Variants of a small helical binder for YaeQ

Our target is the YaeQ protein of Gammaproteobacteria: MALQATPYKIVLDISDTDRGCYEQVKFTIARHPSETELRLVSRIIAFGLFYHERLEFGRGLSETEEPALWQKALHGDIEHWIDVGQPDLDRITKGSRKGDKYSLLVYGSARVWLEKMLPLTTNLSNVSILQLPIEPLDELVKAVARNSHWGFMVTDGVIYISHGNEQTVIELERLQR

Our starting design is a 70-residue minibinder: SEEEKRRLREEIKRQIKELQARAKDPQIRRILNKLAKGVDELKTASALKNHLMVLEIRRKKIEALERAAQ

This is the structural model for those sequences.
């Protein structure tokens, strides 16, 4: 039996003072029942952080040849390959060869994974690795709803997400590049 | 409304000016400078309210640093 993905309708008021991006964006992001809410929130954060008008979500966890998000040129080349989580080296390498740039947002408890992977990825010159903090993501998991309207401000590498009368602060740690 | 947005922009600018005069921490100063540059780019009342929430976080941090220095 095929389980249906749950659509989340998201509005982000993006105010990225590092890139000069000031846009209100509305999108639907589908969550398959096998996907954790933590991964869902990480994909939303990646969408806001790397926003571009041609940025799109990949088709989901079962599509091993697609990233979580990607930005394609009009002629089809992949300008930015964006993944979330703790992928193995083969997946990182494959994405870094297919995209002009590769970005990874690491979430969850990752100390062992990072100790193994950073020495192996350091020579991949188009690979950036950022770590999302655990407690702020847990706050956003509690806040995310089927209809969510979030403020999404990026300033000096810090993400401020406003939801209702609350604000969650995400201090990104750049682990590579 | 355009009137609400105008009042929010004026309030944001006033608070940034106040906090810029008080802040000593380099990261706080960089954030305030970036917020100052972006204020007129904010297109919705929602985005302006988000800006005010960030300023409140910075104000609380500045006040905590001031208390620790006493």
């Amino acid at each position: 039996m095929a389980l249906q993905a749950t659509p989340y309708k998201i509005v982000l008021d993006i105010s990225d003072t590092d890139r000069g991006c000031y846009e209100q964006v509305k999108f639907t992001i589908a969550r398959h029942p096998s996907e954790t809410e933590l991964r869902l929130v990480s994909r939303i954060i990646a969408f806001g952080l790397f926003y571009h008008e041609r940025l799109e979500f990949g088709r989901g966890l079962s599509e091993t040849e697609e990233p979580a998000l990607w930005q394609k040129a009009l002629h089809g080349d992949i300008e930015h390959w964006i993944d979330v989580g703790q992928p193995d080296l083969d997946r990182i390498t494959k994405g870094s060869r297919k995209g002009d740039k590769y970005s990874l947002l690491v979430y969850g408890s990752a100390r062992v994974w990072l100790e193994k992977m950073l020495p192996l990825t350091t020579n991949l010159s188009n690979v950036s690795i950022l770590q999302l903090p655990i407690e702020p993501l847990d706050e956003l998991v509690k806040a995310v709803a089927r209809n969510s309207h979030w403020g999404f401000m990026v300033t000096d590498g810090v993400i401020y997400i406003s939801h209702g009368n609350e604000q969650t602060v995400i201090e990104l740690e750049r682990l590579q590049r | 409304s355009e009137e609400e947005k105008r009042r929010l922009r004026e309030e944001i600018k006033r608070q940034i000016k106040e906090l810029q005069a008080r802040a000593k921490d380099p990261q706080i100063r960089r954030i305030l400078n970036k917020l100052a540059k972006g204020v007129d780019e904010l297109k919705t009342a929602s985005a302006l309210k988000n800006h005010l929430m960030v300023l409140e976080i910075r104000r609380k941090k500045i006040e905590a640093l001031e208390r620790a220095a006493q």

The site is mostly beta strand, including the target's Tyr22, Met153 and Tyr160, with acidic Asp18 and Asp156 in loops. The binder meets it with helices 2 and 3 and the loop between them. Every structure here, and every effect on binding, is a computer's judgment of the interface and not a measurement. Each step compares one edit with the baseline, the best design so far.

We begin in the binder's helix 3 with Asn50His. The asparagine touches and hydrogen-bonds to target Ser162. With this edit, the predicted interaction is essentially undisturbed, so the baseline stands. Histidine keeps that bond and reaches target Gly151, Tyr160 and Ile161, though without evident benefit.

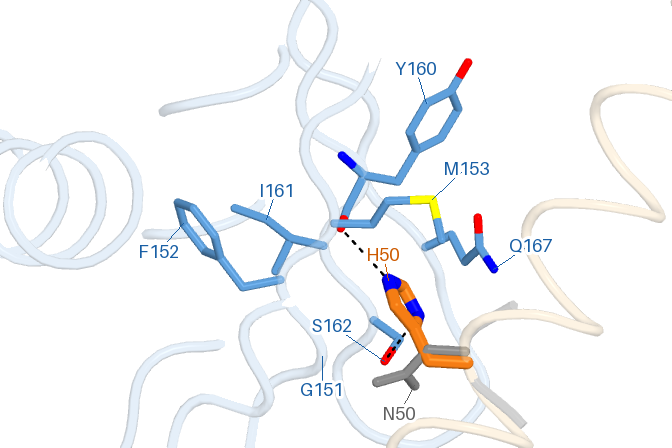
Asn50His, with the old side chain gray, the new one orange, and target residues including Tyr160 and Ser162 blue. In every panel, a dashed line is a polar contact in that particular model; only those that persist from model to model count as bonds in the text.

Val54Leu changes a helix 3 valine resting against target Met153 and Tyr160. Checked in silico, it looks like a downgrade. Leucine cannot be placed reliably, so we can only guess that it is too long for the space.

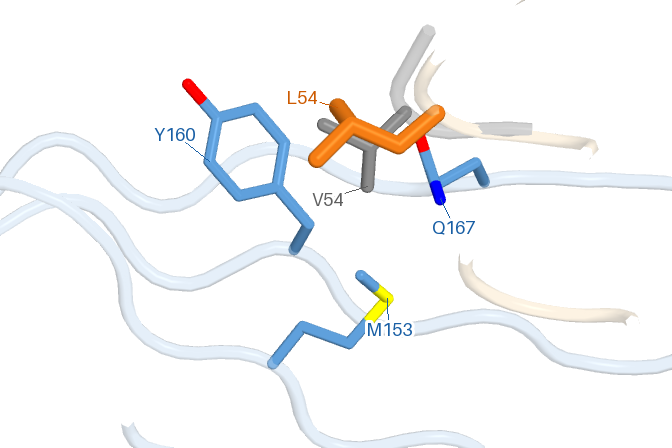
Val54Leu beside target Met153, Tyr160 and Gln167.

Ala47Arg replaces a helix 3 alanine that grazes target Asp13 and Ser15. On evaluation, the edit hurts predicted binding. Arginine hydrogen-bonds to the target backbone at Ile14, Tyr22 and Glu23, but binder Asn50 stops packing against target Ser162. Its bulk may unseat the helix.

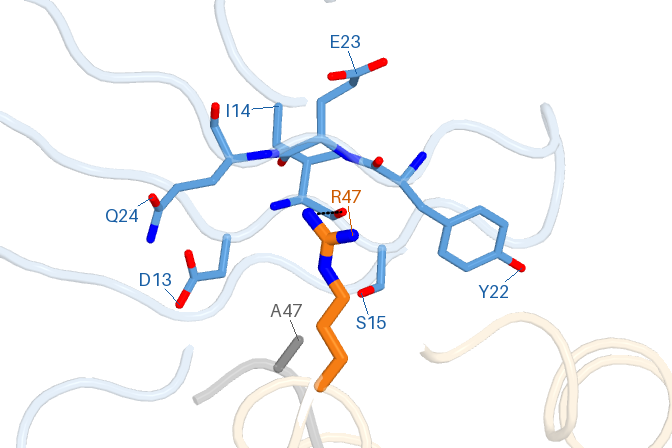
Ala47Arg among target Asp13, Ile14, Ser15, Tyr22 and Glu23.

In helix 2, Glu41Leu replaces a glutamate lying against target Tyr22. The edit leaves the modelled interaction about the same, and is not kept. Leucine touches the same tyrosine, so a greasier side chain apparently adds little.

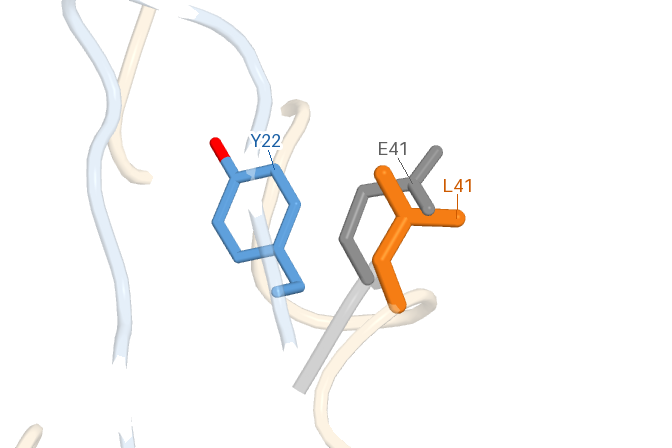
Glu41Leu beside target Tyr22.

Asn50Asp puts an acid in place of the amide bonded to target Ser162. In silico, this looks like a severe downgrade. The aspartate has no dependable modelled position; plausibly, a partly buried negative charge is costly against this acidic surface.

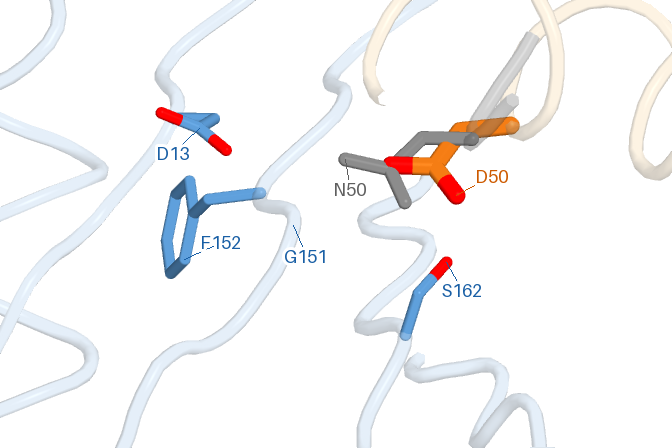
Asn50Asp with target Asp13, Gly151, Phe152 and Ser162.

Glu41Lys reverses the charge of the side chain on target Tyr22. Evaluation says it helps predicted binding, and it joins the baseline. Lysine also rests on that tyrosine. Since neutral leucine made no clear difference, the likely benefit is positive charge near the target's acids.

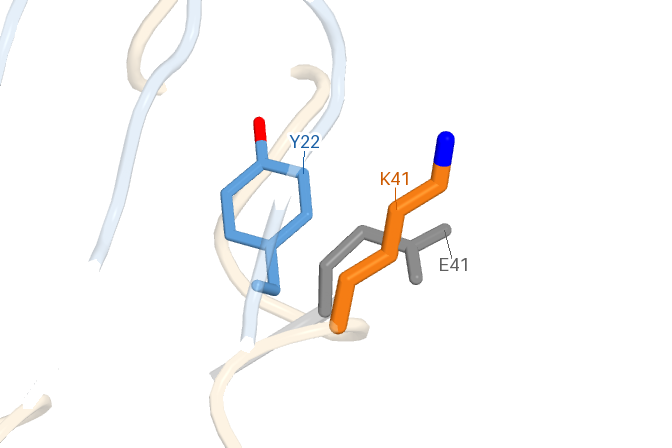
Glu41Lys beside target Tyr22.

The next step, Lys34Trp, replaces a helix 2 lysine that forms salt bridges with target Asp18 and Asp156. Due to this edit, the predicted interaction is undermined. Tryptophan leans on target Thr155 and Asp156 but cannot pair charges, which probably explains the loss. Binder Gln27, Ile31 and Ile57 also lose contacts.

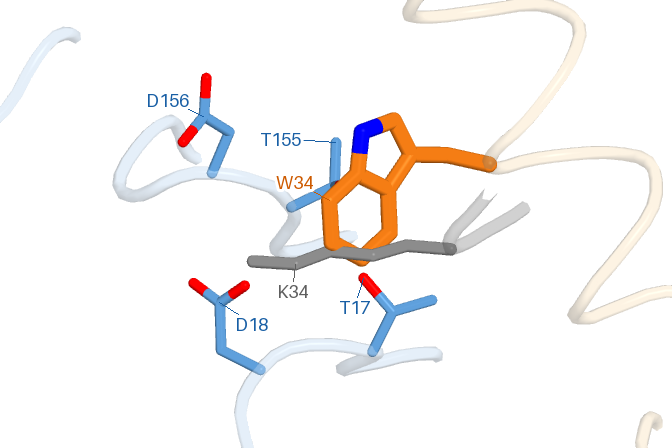
Lys34Trp with target Thr17, Asp18, Thr155 and Asp156.

In the binder's loop, Lys43Gln changes a lysine that hydrogen-bonds to the backbone of target Tyr22 and pairs with target Glu23. The computed check points to a poorer binder. Glutamine makes no lasting contact, suggesting that the lysine's charge and reach anchor this loop.

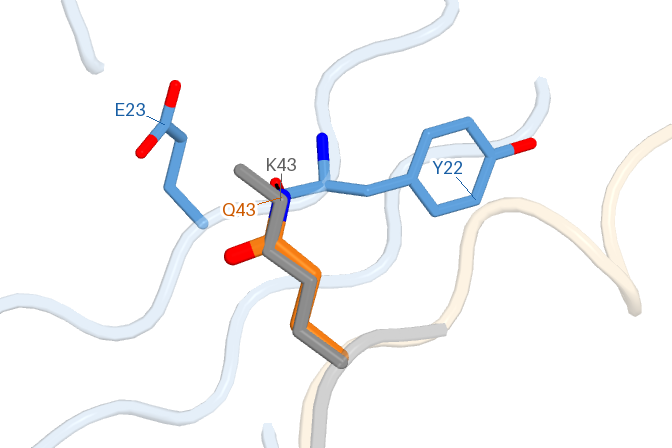
Lys43Gln with target Tyr22 and Glu23.

Ser46Tyr enlarges a helix 3 serine that hydrogen-bonds to target Asp13. It neither helps nor hurts predicted binding, so serine stays. Tyrosine spreads over target Asp13, His149, Trp150 and Gly151, while binder Met53 loses touch with target Ser162. The gains and losses may cancel.

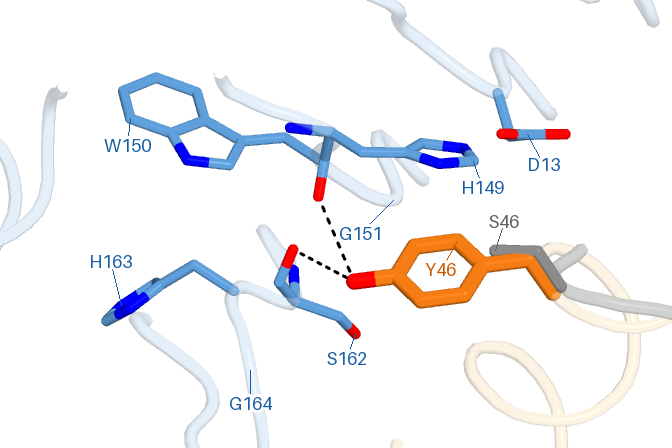
Ser46Tyr with target Asp13, His149, Trp150, Gly151 and Ser162.

Lys43Thr returns to the loop lysine that holds target Tyr22 and Glu23. With this edit, the modelled interaction is weakened. Threonine, like glutamine, finds no stable partner, probably because a shorter, neutral side chain cannot replace the salt bridge.

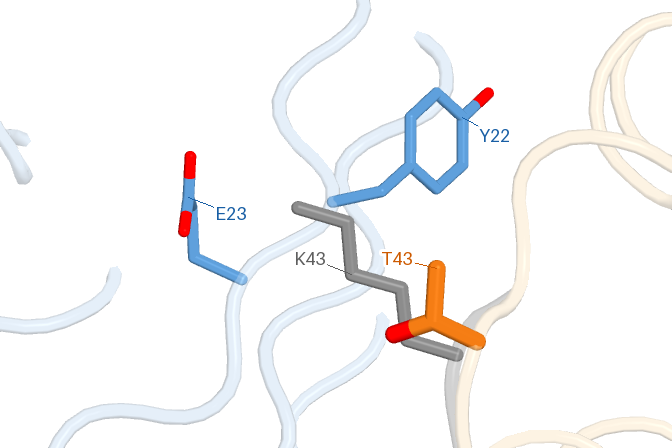
Lys43Thr with target Tyr22 and Glu23.

Ala47Gly removes the methyl group that brushes target Asp13 and Ser15. Checked computationally, it looks like a downgrade. Glycine only grazes Asp13, although binder His51 gains a hydrogen bond to target Ser15. The cost may lie in glycine's tendency to loosen a helix.

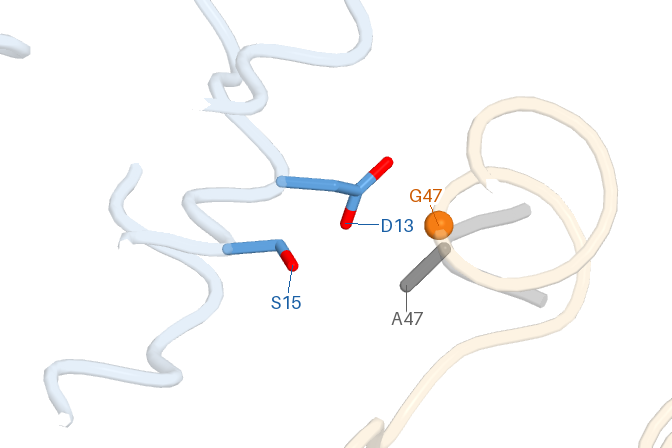
Ala47Gly near target Asp13 and Ser15.

Leu42Val shortens a loop residue that sits against target Tyr22. On evaluation it helps predicted binding, and we carry it forward. Valine keeps that contact, while binder Lys43 now nestles against the same tyrosine and binder Ala47 against target Asp13. Binder Arg58 loses a hydrogen bond to target Tyr160, but a more closely seated loop may outweigh that.

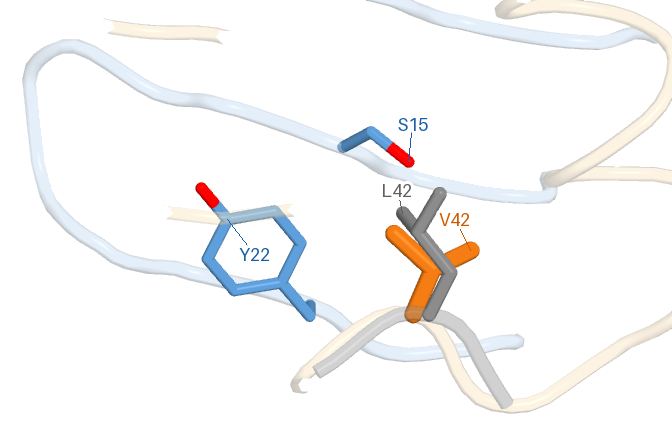
Leu42Val with target Ser15 and Tyr22.

Now Asn50His comes up again, on a baseline carrying Lys41 and Val42. Here the asparagine only skims the target, around Gly151, Phe152 and Ser162. Due to the edit, the predicted interaction is reinforced, and His50 enters the baseline. The ring lies against target Gly151 through Met153 and Tyr160 through Ser162, hydrogen-bonding to Gln167 and the Tyr160 backbone. The same edit was neutral earlier, so its value seems to depend on how the intervening edits seat the binder.

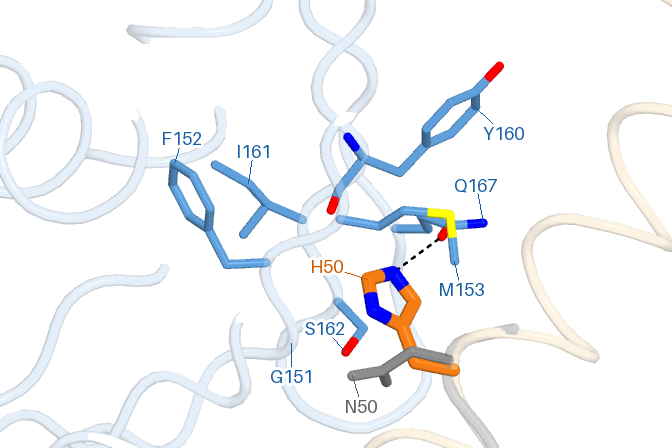
Asn50His with target Gly151, Phe152, Met153, Tyr160, Ser162 and Gln167.

Ser1Asn alters the binder's first residue, which has no consistent contact with the target. In silico it looks like a wash, and serine stays. Asparagine finds no partner either, as we might expect away from the interface.

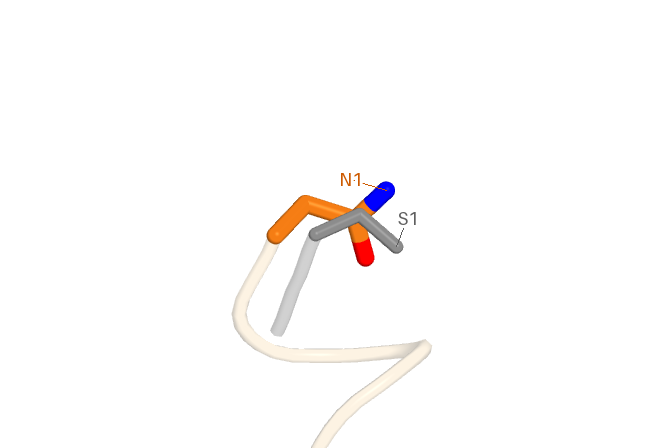
Ser1Asn, with no target residue near enough to draw.

In helix 2, Gln27Arg replaces a glutamine in light contact with target Asp156 and Val158. Predicted binding is neither helped nor hurt, so the baseline holds. Arginine forms salt bridges with target Asp156 and Glu171, and these contacts do not explain the lack of gain.

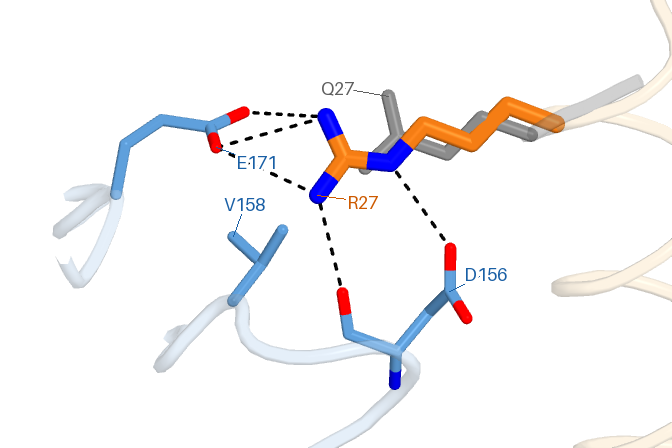
Gln27Arg with target Asp156, Val158 and Glu171.

Arg58Leu replaces a helix 3 arginine that, in the current baseline, hydrogen-bonds to target Tyr160. With this edit the computed interaction is strengthened, and we keep it. Leucine only brushes the tyrosine, while binder Gln27 gains a hydrogen bond to target Asp156. The local contacts do not explain the improvement; a small shift of the binder might.

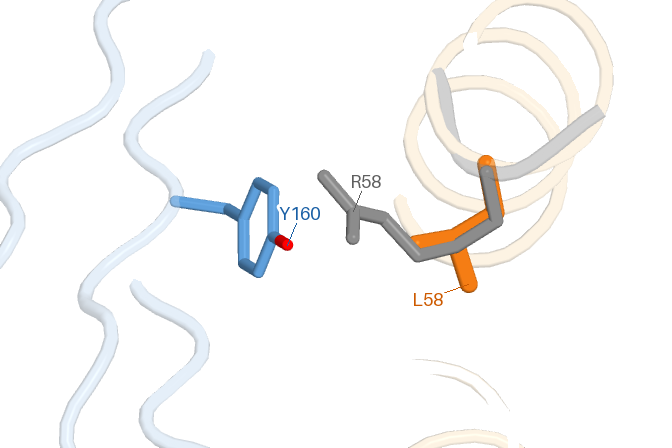
Arg58Leu beside target Tyr160.

Gln27His changes the glutamine now hydrogen-bonded to target Asp156. The computed check suggests an even trade, so glutamine remains. Histidine keeps the bond and also rests against the aspartate, apparently doing much the same job.

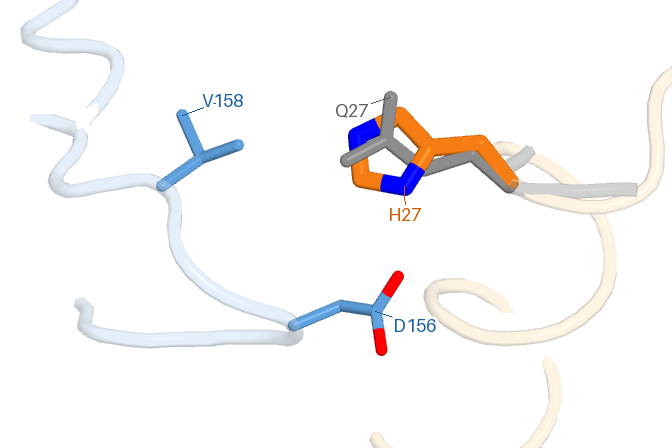
Gln27His with target Asp156 and Val158.

The best design of the series carries Glu41Lys, Leu42Val, Asn50His and Arg58Leu. It is predicted to bind far better than the start, with a confidently modelled interface. Here is its sequence: SEEEKRRLREEIKRQIKELQARAKDPQIRRILNKLAKGVDKVKTASALKHHLMVLEILRKKIEALERAAQ

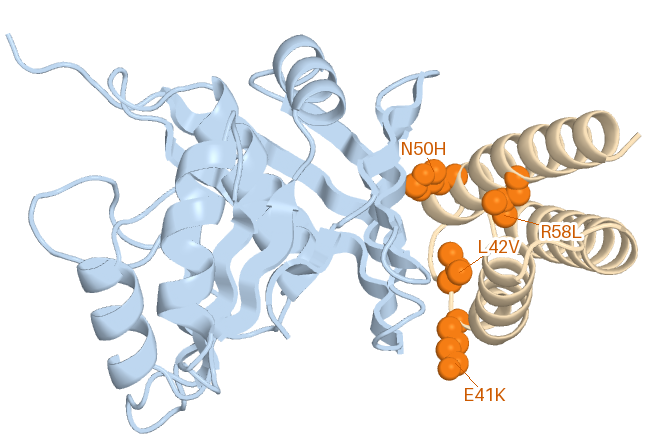
The final complex, with the target pale blue, the binder pale orange, and side chains that differ from the start as orange spheres.

So what does YaeQ want from a binder? The predictions favor positive charge toward its acidic groups. Binder Arg30 and Lys34 pair with target Asp156, Lys34 also with target Asp18, and Lys43 with target Glu23. Beside target Tyr22, they favor lysine at binder position 41 and a compact valine at 42.

Over target Met153 and Tyr160, they favor a close fit, with binder Val54 and, given Lys41 and Val42, a histidine at 50 that both packs and hydrogen-bonds. Binder Leu35, His51 and Ile57 share this patch, though they were never varied. Alanine suits position 47, and leucine outranks arginine at 58.

The predictions argue most strongly against aspartate at binder position 50, and also against leucine at 54, arginine or glycine at 47, and giving up the lysines at 34 and 43. Extra contacts from positions 27 and 46 bring no clear predicted gain, so the priority is to keep the existing charge pairs and seat helix 3 closely on the strands.